# Side-chain swaps in a minibinder against DNA primase

The target is DNA primase from Gammaproteobacteria.

Target sequence: MAGRIPRVFINDLLARTDIVDLIDARVKLKKQGKNFHACCPFHNEKTPSFTVNGEKQFYHCFGCGAHGNAIDFLMNYDKLEFVETVEELAAMHNLEVPFKQAAAPARSSAIRGKRFIS

Starting minibinder: MNLSREEKIKILEKELKEFEKLAKEFEELAKKYPGLPNAEKRKMGYEMIMEEIKEFKNSPEIDNDEEFLEFIAMKKILKKIMKKVIKEAKKLVQ

The predicted pose of the binder on its target:
Amino acid sequence: MAGRIPRVFINDLLARTDIVDLIDARVKLKKQGKNFHACCPFHNEKTPSFTVNGEKQFYHCFGCGAHGNAIDFLMNYDKLEFVETVEELAAMHNLEVPFKQAAAPARSSAIRGKRFIS
Amino acid sequence: MNLSREEKIKILEKELKEFEKLAKEFEELAKKYPGLPNAEKRKMGYEMIMEEIKEFKNSPEIDNDEEFLEFIAMKKILKKIMKKVIKEAKKLVQ
């Protein structure tokens, strides 16, 4: 399922998402210079090694090496798999995930109550 | 604290040179050890911080002593962490 989501959709979804707002809602960020800092949510350390860049739309932890975009953050923080994460983020933007045809089951035939199949 | 703008710029330039040296050292390790975990993403993070120092040097925020001291303190923390990462990366190459 993960390889069945068009890359252009993933890129559009990331373009609609502000990683700073996404992370700040979950981890309190402090702006310092052009970057944002916090203690990393992915490892237990008291120093503020977690950095978020709003211009480039990624995070990086100098302590543990955690790094990624908005999708990576949600996967790791909310402990979701890739497809689940894309579906959650798409729902935030009122979009449906356009799965590639090879992955699409024939749901209309299954839903319409074919008695020999059900 | 009553550091002149010139003194603050010298401090920022010193920090920037140290980050540049460490970033170059990390890049050389990553070339020698292609399997080094998160090498590209770490490089991007180091470039982000160096870019930030260059911009802060020319920003009005430098004239605020409290903001300057907080900025420097954070960069020194990140530099210490970066040194630790490089040290651990050297063990992986051994």

All structures and outcomes here are computed predictions, and none has been tested by experiment.

## 1. Arg42Lys

Arg42Lys, in the binder's second helix, is predicted to impair binding. Arginine rests against target His60, whereas the lysine variant cannot be placed reliably on the target. Both residues are positive, so arginine's flat, hydrogen-bonding end may matter more than its charge. The starting design stays.

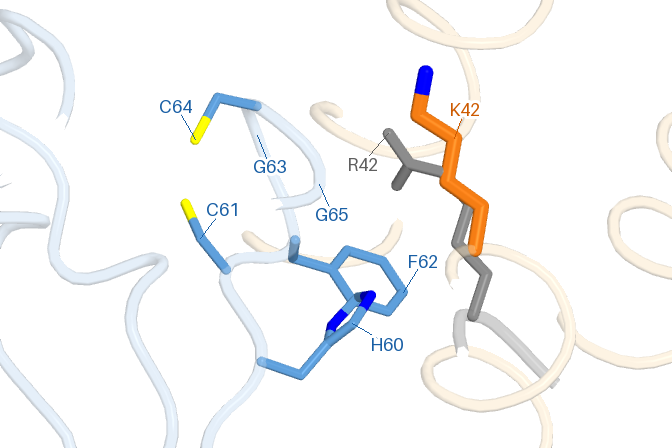
Arg42Lys near target His60 and Phe62, with the old side chain gray, the new one orange and target residues blue. In every panel, a dashed line is a polar contact in that particular model; the text goes by what most predictions agree on, which may be fewer bonds.

## 2. Lys41Thr

The neighboring swap, Lys41Thr, brings a predicted gain. Both side chains touch His67 on a target strand, but with threonine, binder Glu52 gains a hydrogen bond to the backbone of target Asn35, binder Glu61 pairs with target Lys31, and binder Phe71 meets target Gly33. A shorter side chain may let the helix settle more closely. This becomes the best design so far.

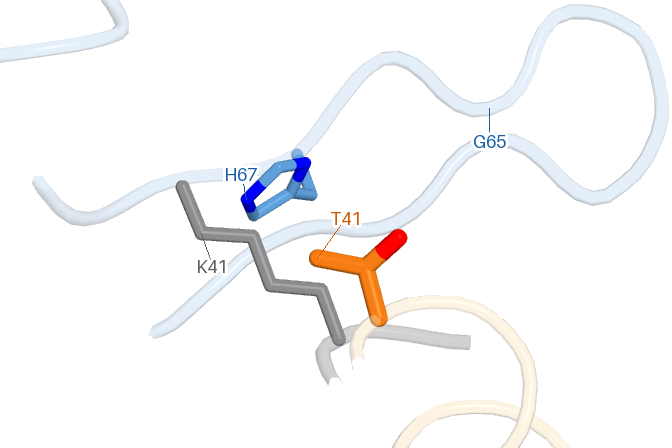
Lys41Thr beside target Gly65 and His67.

## 3. Met82Ala

With Met82Ala, in the third helix, predicted affinity is lower. Neither residue makes lasting contact with the target, so the effect appears indirect. Binder Glu70 gains a backbone hydrogen bond to target Gln32, but binder Glu52 loses its bonds to the backbone of target Lys34 and Asn35, and the salt bridge from binder Glu61 disappears. Met82 is retained.

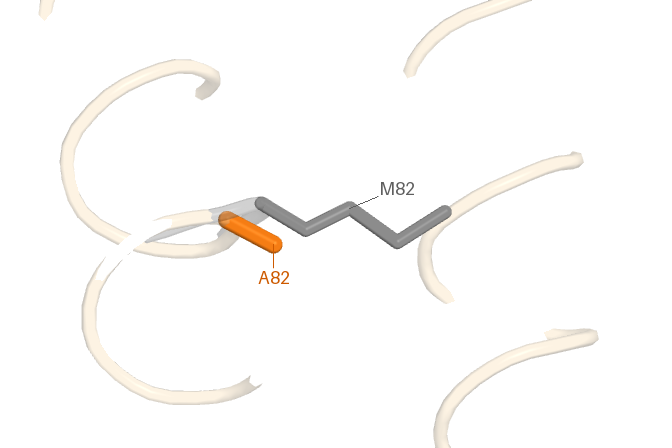
Met82Ala, with no target residue near enough to draw.

## 4. Glu51Lys and Glu55Arg

Together, Glu51Lys and Glu55Arg cause a large predicted loss. Binder Glu51 forms a salt bridge with target Lys56, while binder Glu55 lies against target Lys34 and near the target's own Glu55. The variant has no dependable placement. Positive charges facing these lysines plausibly cost more than is saved by removing repulsion between glutamates. Both swaps are dropped.

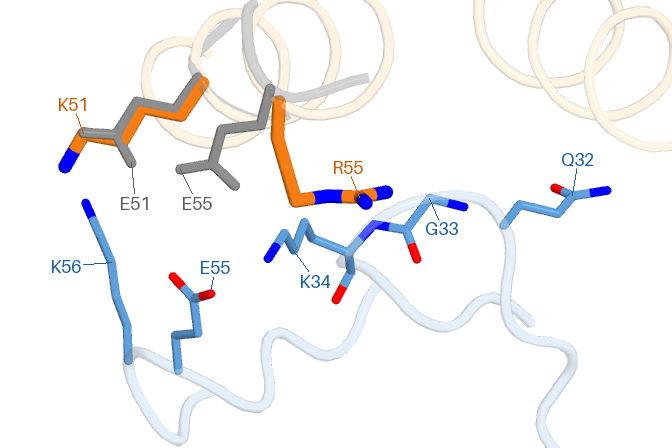
Glu51Lys and Glu55Arg laid onto the earlier design's pose, near target Lys34, Glu55 and Lys56.

## 5. Thr41Leu

Thr41Leu is predicted to impair binding severely. Threonine sits against target His67, and with leucine no convincing complex emerges. Since threonine also outperforms the longer lysine, space here is probably limited. Thr41 stays.

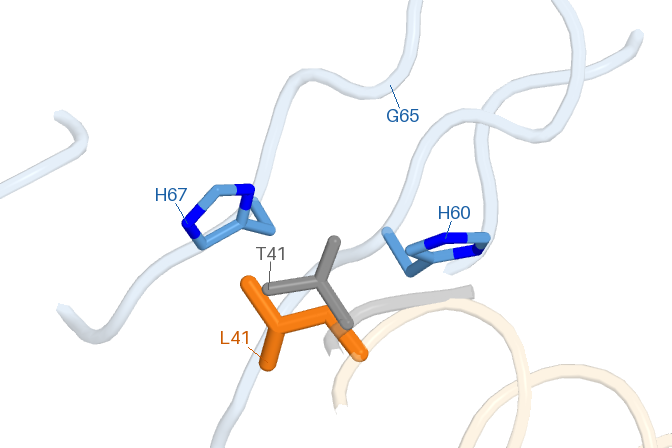
Thr41Leu near target His60, Gly65 and His67.

## 6. Glu52Arg, Ile81Arg and Lys84Arg

Combining Glu52Arg, Ile81Arg and Lys84Arg makes predicted affinity much lower. In the best design so far, Glu52 hydrogen-bonds to target Asn35 and the backbone of Lys34 and Asn35, Ile81 covers target Ser49 and Phe62, and Lys84 has no steady partner. The variant's position is unresolved. Arginine could disrupt either the polar network or the hydrophobic contact, and none of the swaps is kept.

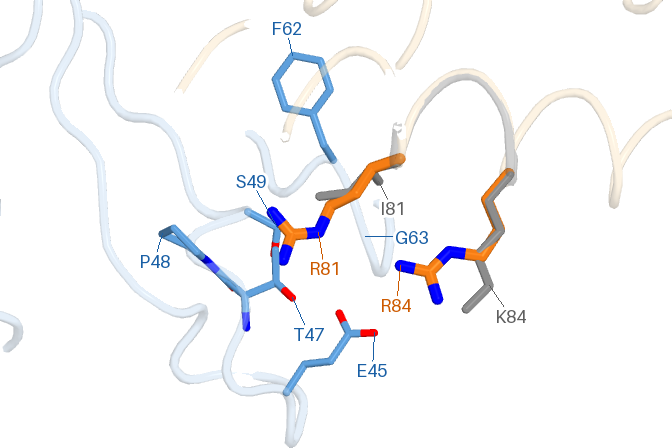
Ile81Arg and Lys84Arg laid onto the earlier design's pose, near target Glu45, Ser49 and Phe62.

## 7. Leu78Met

Leu78Met produces a large predicted loss. Leucine, on the third helix, leans on Phe62 in a target loop, while the methionine variant finds no reliable fit. Both are hydrophobic, suggesting that leucine's compact, branched shape matters. Leu78 remains.

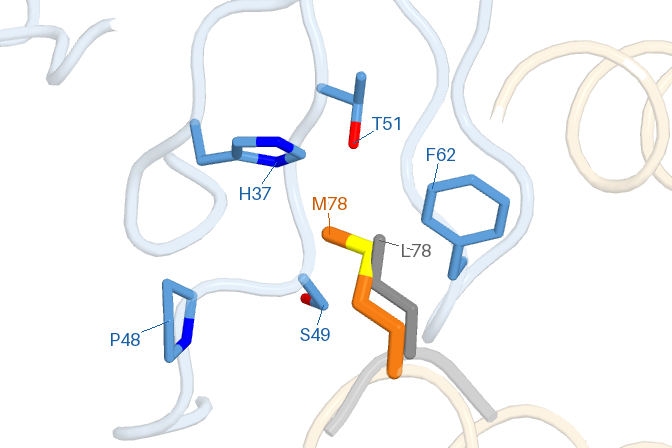
Leu78Met among target His37, Ser49 and Phe62.

## 8. Arg42Leu, Glu52Pro and Phe56Ile

The set Arg42Leu, Glu52Pro and Phe56Ile is predicted to impair binding greatly. Beforehand, Arg42 hydrogen-bonds to the backbone of target Phe62, Glu52 engages target Lys34 and Asn35, and Phe56 touches target Gly33. Afterwards the binder cannot be positioned with confidence. Polar groups are lost and proline may distort the second helix, but the causes cannot be separated. The set is discarded.

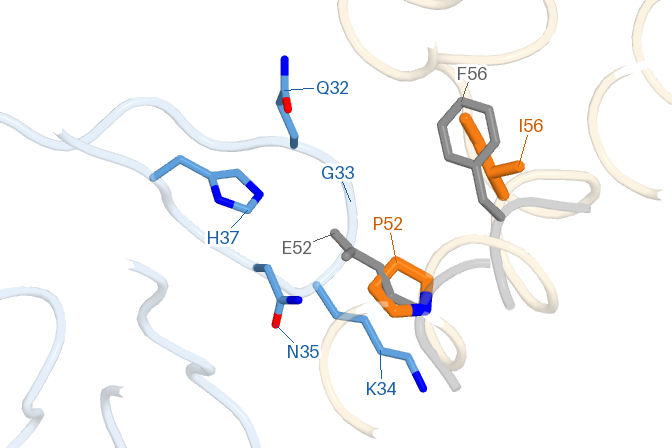
Glu52Pro and Phe56Ile near target Gly33, Lys34 and Asn35.

## 9. Lys75Met and Ile81Tyr

Predicted affinity is lower with Lys75Met and Ile81Tyr. Lys75 only grazes target Gln32 and His37, and methionine makes no steady contact. Tyr81 keeps isoleucine's contacts with target Ser49 and Phe62, reaches Gly63 and hydrogen-bonds to Glu45.

Elsewhere, binder Glu52 gains a bond to target His37, but it and binder Arg42 lose their bonds to the target backbone. The larger ring may displace the binder, though its effect is not isolated. Neither swap is adopted.

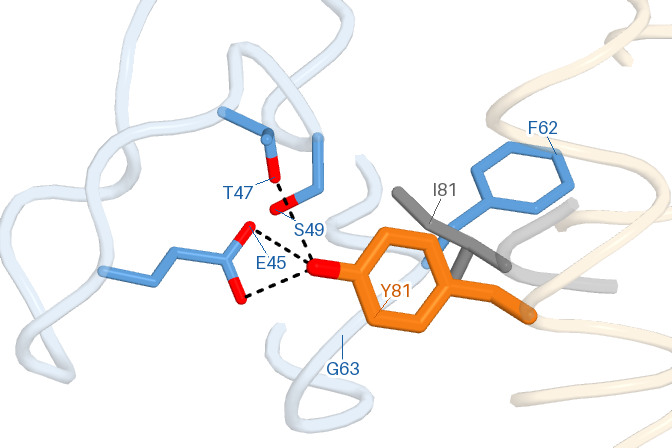
Ile81Tyr near target Glu45, Ser49, Phe62 and Gly63.

## 10. Thr41Gly

Thr41Gly is predicted to improve binding. Threonine lies against target His67, whereas glycine only brushes Phe58, His60 and His67. Binder Asn38 now reaches target Gly65 and His67, and binder Arg42 rests on target His60.

The salt bridge from binder Glu61 is lost, as are contacts from binder Ile77 and Ile81 to target Pro48 and Ser49, respectively. Although glycine tends to destabilize helices, removing the side chain seems to let its neighbors approach the target. Gly41 is carried forward.

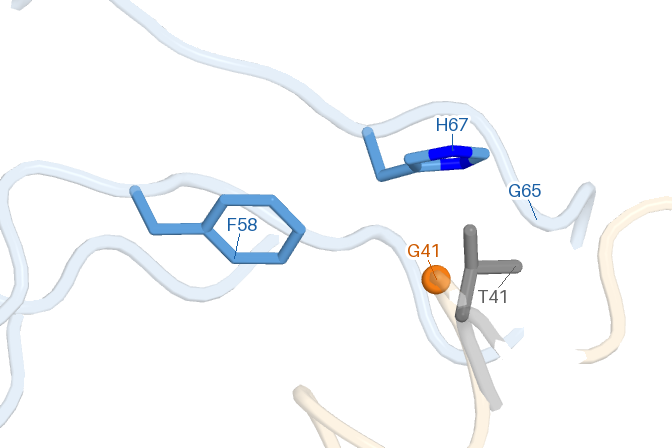
Thr41Gly near target Phe58, Gly65 and His67.

## 11. Glu27Lys

Glu27Lys leaves predicted affinity essentially unchanged. Neither side chain at this first-helix position holds a contact with the target, which probably explains why charge reversal is tolerated. The best design so far keeps Glu27.

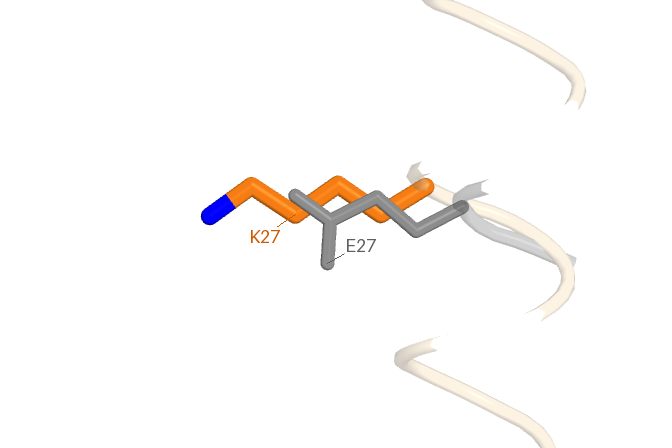
Glu27Lys, with no target residue within drawing range.

## 12. Lys21Glu, Arg42His and Met74Gln

Lys21Glu, Arg42His and Met74Gln jointly give a predicted gain. Position 21, in the first helix, has no steady target contact either way. His42 hydrogen-bonds to target His60, replacing arginine's contact with that ring and its bonds to the backbone of Phe62 and Gly63. Met74 lies across target Gln32, His37 and Pro48, while glutamine hydrogen-bonds to His37 and the Pro48 backbone.

Binder Met48 gains a backbone bond to target Asn35, and binder Glu52 trades its bonds to the target backbone for one to His37. Binder Glu70 loses its backbone bond to target Gln32. Polar partners may suit the target's histidines, but no single swap can be credited. All three are kept.

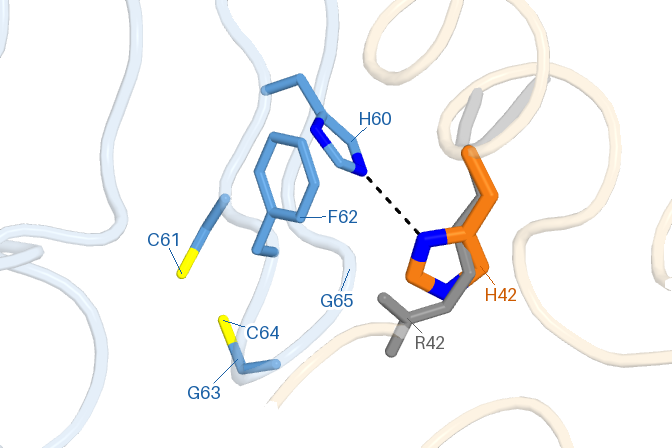
Arg42His near target His60, Phe62 and Gly63.

## 13. Gly41Lys and Gln74Met

Restoring the starting residues through Gly41Lys and Gln74Met makes predicted affinity far lower. Lys41 presses on target His67 and makes a backbone hydrogen bond to His60, where glycine has only glancing contact. Met74 covers target Gln32, His37 and Pro48 without glutamine's hydrogen bonds.

Binder Asn38 moves from target His67 to the Cys64 backbone, binder Met44 shifts from target Phe58 to His67, and binder Met48 loses its bond to target Asn35. Crowding at position 41 would fit the earlier steps, although methionine may contribute. Both swaps are rejected.

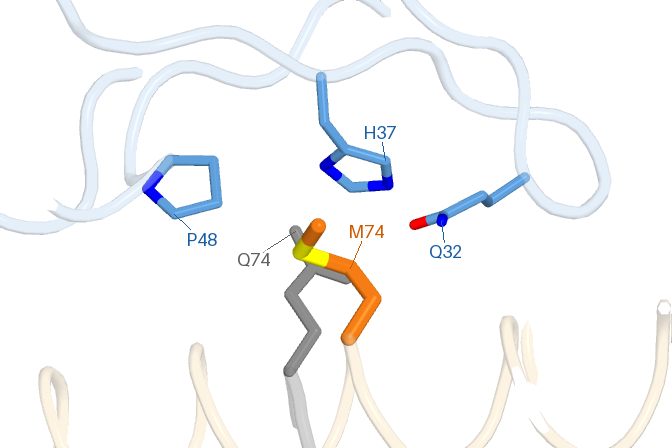
Gln74Met beside target Gln32, His37 and Pro48.

## 14. Ile81Ala and Met82Ala

The pair Ile81Ala and Met82Ala is predicted to improve binding. Previously Ile81 contacts target Phe62 and Met82 scarcely reaches it; now both alanines sit against the ring. Binder Glu70 and Gln74 gain contacts with target Gln32, and binder Ile77 with target Pro48. Binder Ile49 and Leu78 leave target Phe62, and Gln74 loses its bond to target His37.

Smaller side chains may let the ring nestle against the third helix. Met82Ala alone gives a predicted loss in step 3, so any benefit from it seems to depend on Ala81 or the intervening swaps. The pair enters the best design so far.

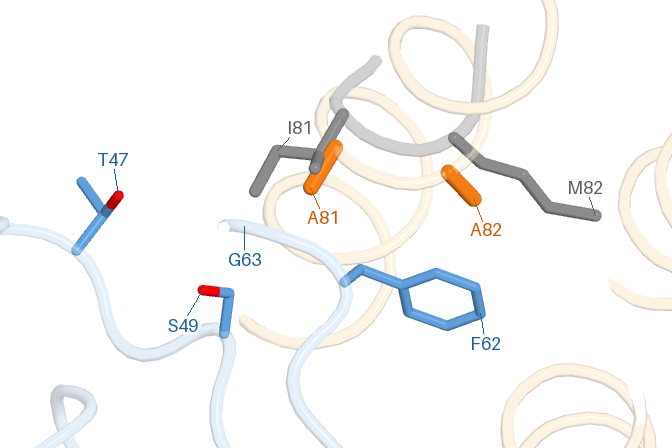
Ile81Ala and Met82Ala near target Ser49, Phe62 and Gly63.

## 15. Met44Phe, Glu51Phe and Glu61Gly

A combination of Met44Phe, Glu51Phe and Glu61Gly brings a large predicted loss. Phe44 preserves methionine's contacts with target Lys56 and Phe58. Phe51 forfeits the salt bridge to target Lys56 and merely skims target Glu55, while binder Met48 also loses Lys56. In a binder loop, Gly61 gives up a faint contact with target Gly33.

The missing salt bridge is a plausible cause, consistent with step 4, but Glu51 is never changed alone. The swaps are dropped.

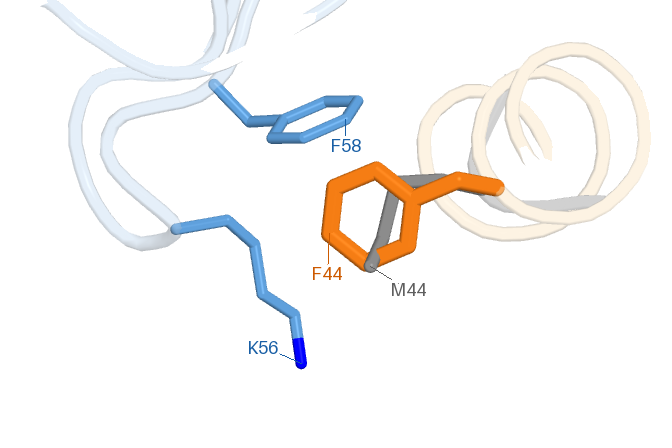
Met44Phe beside target Lys56 and Phe58.

## 16. Gly41Ala, Glu55Asp and Gln74Met

With Gly41Ala, Glu55Asp and Gln74Met, predicted affinity is about the same. Ala41 touches target His67 instead of making glycine's backbone bond to His60, and binder Asn38 loses His67. Asp55 turns a contact with target Lys34 into a salt bridge. Met74 keeps touching target Gln32 and His37 but replaces the bond to Pro48 with a nonpolar contact, and binder Leu78 also reaches His37.

Opposing effects could cancel, but tolerance of methionine here points toward Lys41 as the main problem in step 13. The best design so far stands.

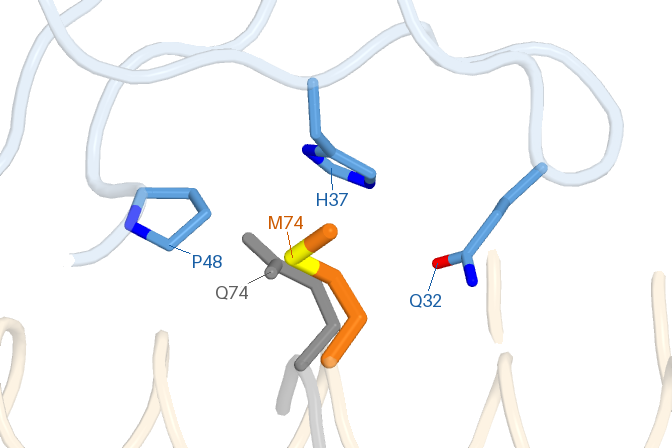
Gln74Met near target Gln32, His37 and Pro48.

## 17. Glu55Asn and Gln74Thr

Glu55Asn and Gln74Thr make no appreciable difference to predicted affinity. Asn55 loses glutamate's contact with target Lys34. Thr74 still touches target Gln32 and His37, hydrogen-bonding to Gln32 instead of the Pro48 backbone. Both positions appear adaptable, and neither swap is carried forward.

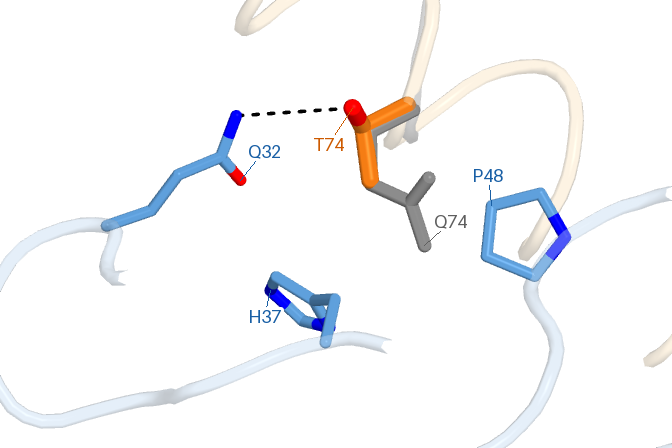
Gln74Thr near target Gln32, His37 and Pro48.

## 18. Leu78Ala

Leu78Ala is predicted to impair binding. Leucine now lies against target Ser49, whereas alanine loses that contact and hardly reaches Phe62. Binder Gln74 regains its bond to target His37, apparently without compensating. Together with step 7, this suggests that the site needs both leucine's volume and its shape, and Leu78 stays.

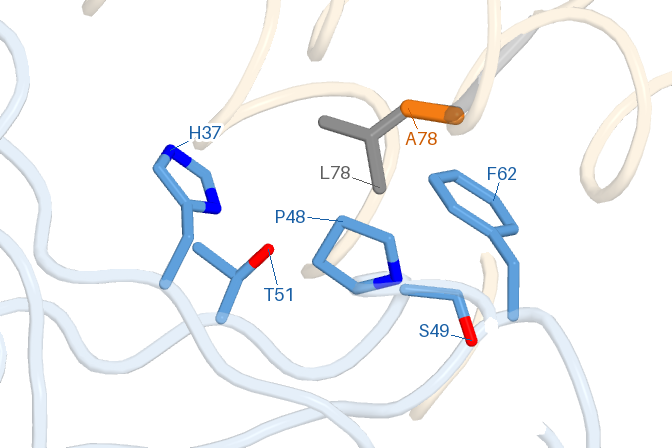
Leu78Ala among target His37, Ser49 and Phe62.

## The resulting design

The best design overall comes from step 14 and carries Lys21Glu, Lys41Gly, Arg42His, Met74Gln, Ile81Ala and Met82Ala. Its interface is modelled with confidence, and its predicted affinity is far higher than that of the starting design.

Final minibinder: MNLSREEKIKILEKELKEFEELAKEFEELAKKYPGLPNAEGHKMGYEMIMEEIKEFKNSPEIDNDEEFLEFIAQKKILKKAAKKVIKEAKKLVQ

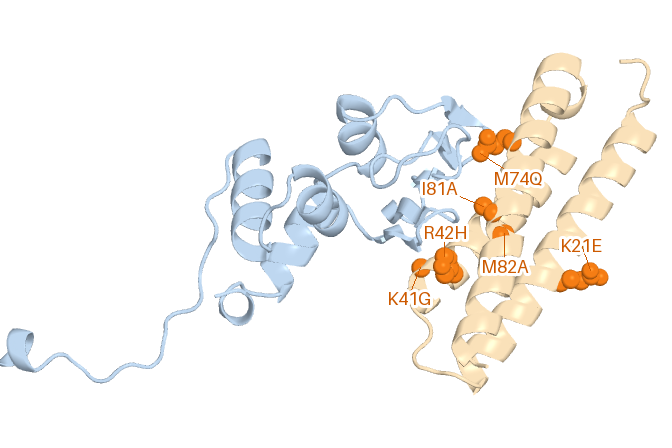
The final complex, with the target pale blue, the binder pale orange and side chains that differ from the start as orange spheres.

## What this target wants from a binder

The binder's second and third helices carry the interface. Facing target His60 and His67, the predictions favor a very small residue at binder position 41, with glycine kept and alanine tolerated in combination. At 42 they favor a flat, hydrogen-bonding side chain, histidine or arginine. Binder Met44 and Met48 provide hydrophobic cover for target Phe58. Glutamates are favored at 51, opposite target Lys56, and at 52, opposite target Asn35 and His37, though neither is tested alone.

On the third helix, binder Glu70 pairs with target Lys30, and position 74 accepts glutamine, methionine or threonine in suitable combinations. The predictions favor leucine at 78 and paired alanines at 81 and 82, which join binder Tyr46 and Val85 around target Phe62.

They argue against leucine or lysine at 41, lysine at 42, and methionine or alanine at 78. Less directly, since these swaps come in groups, they also disfavor positive charges facing target Lys34 and Lys56, proline at 52, and arginine or tyrosine at 81.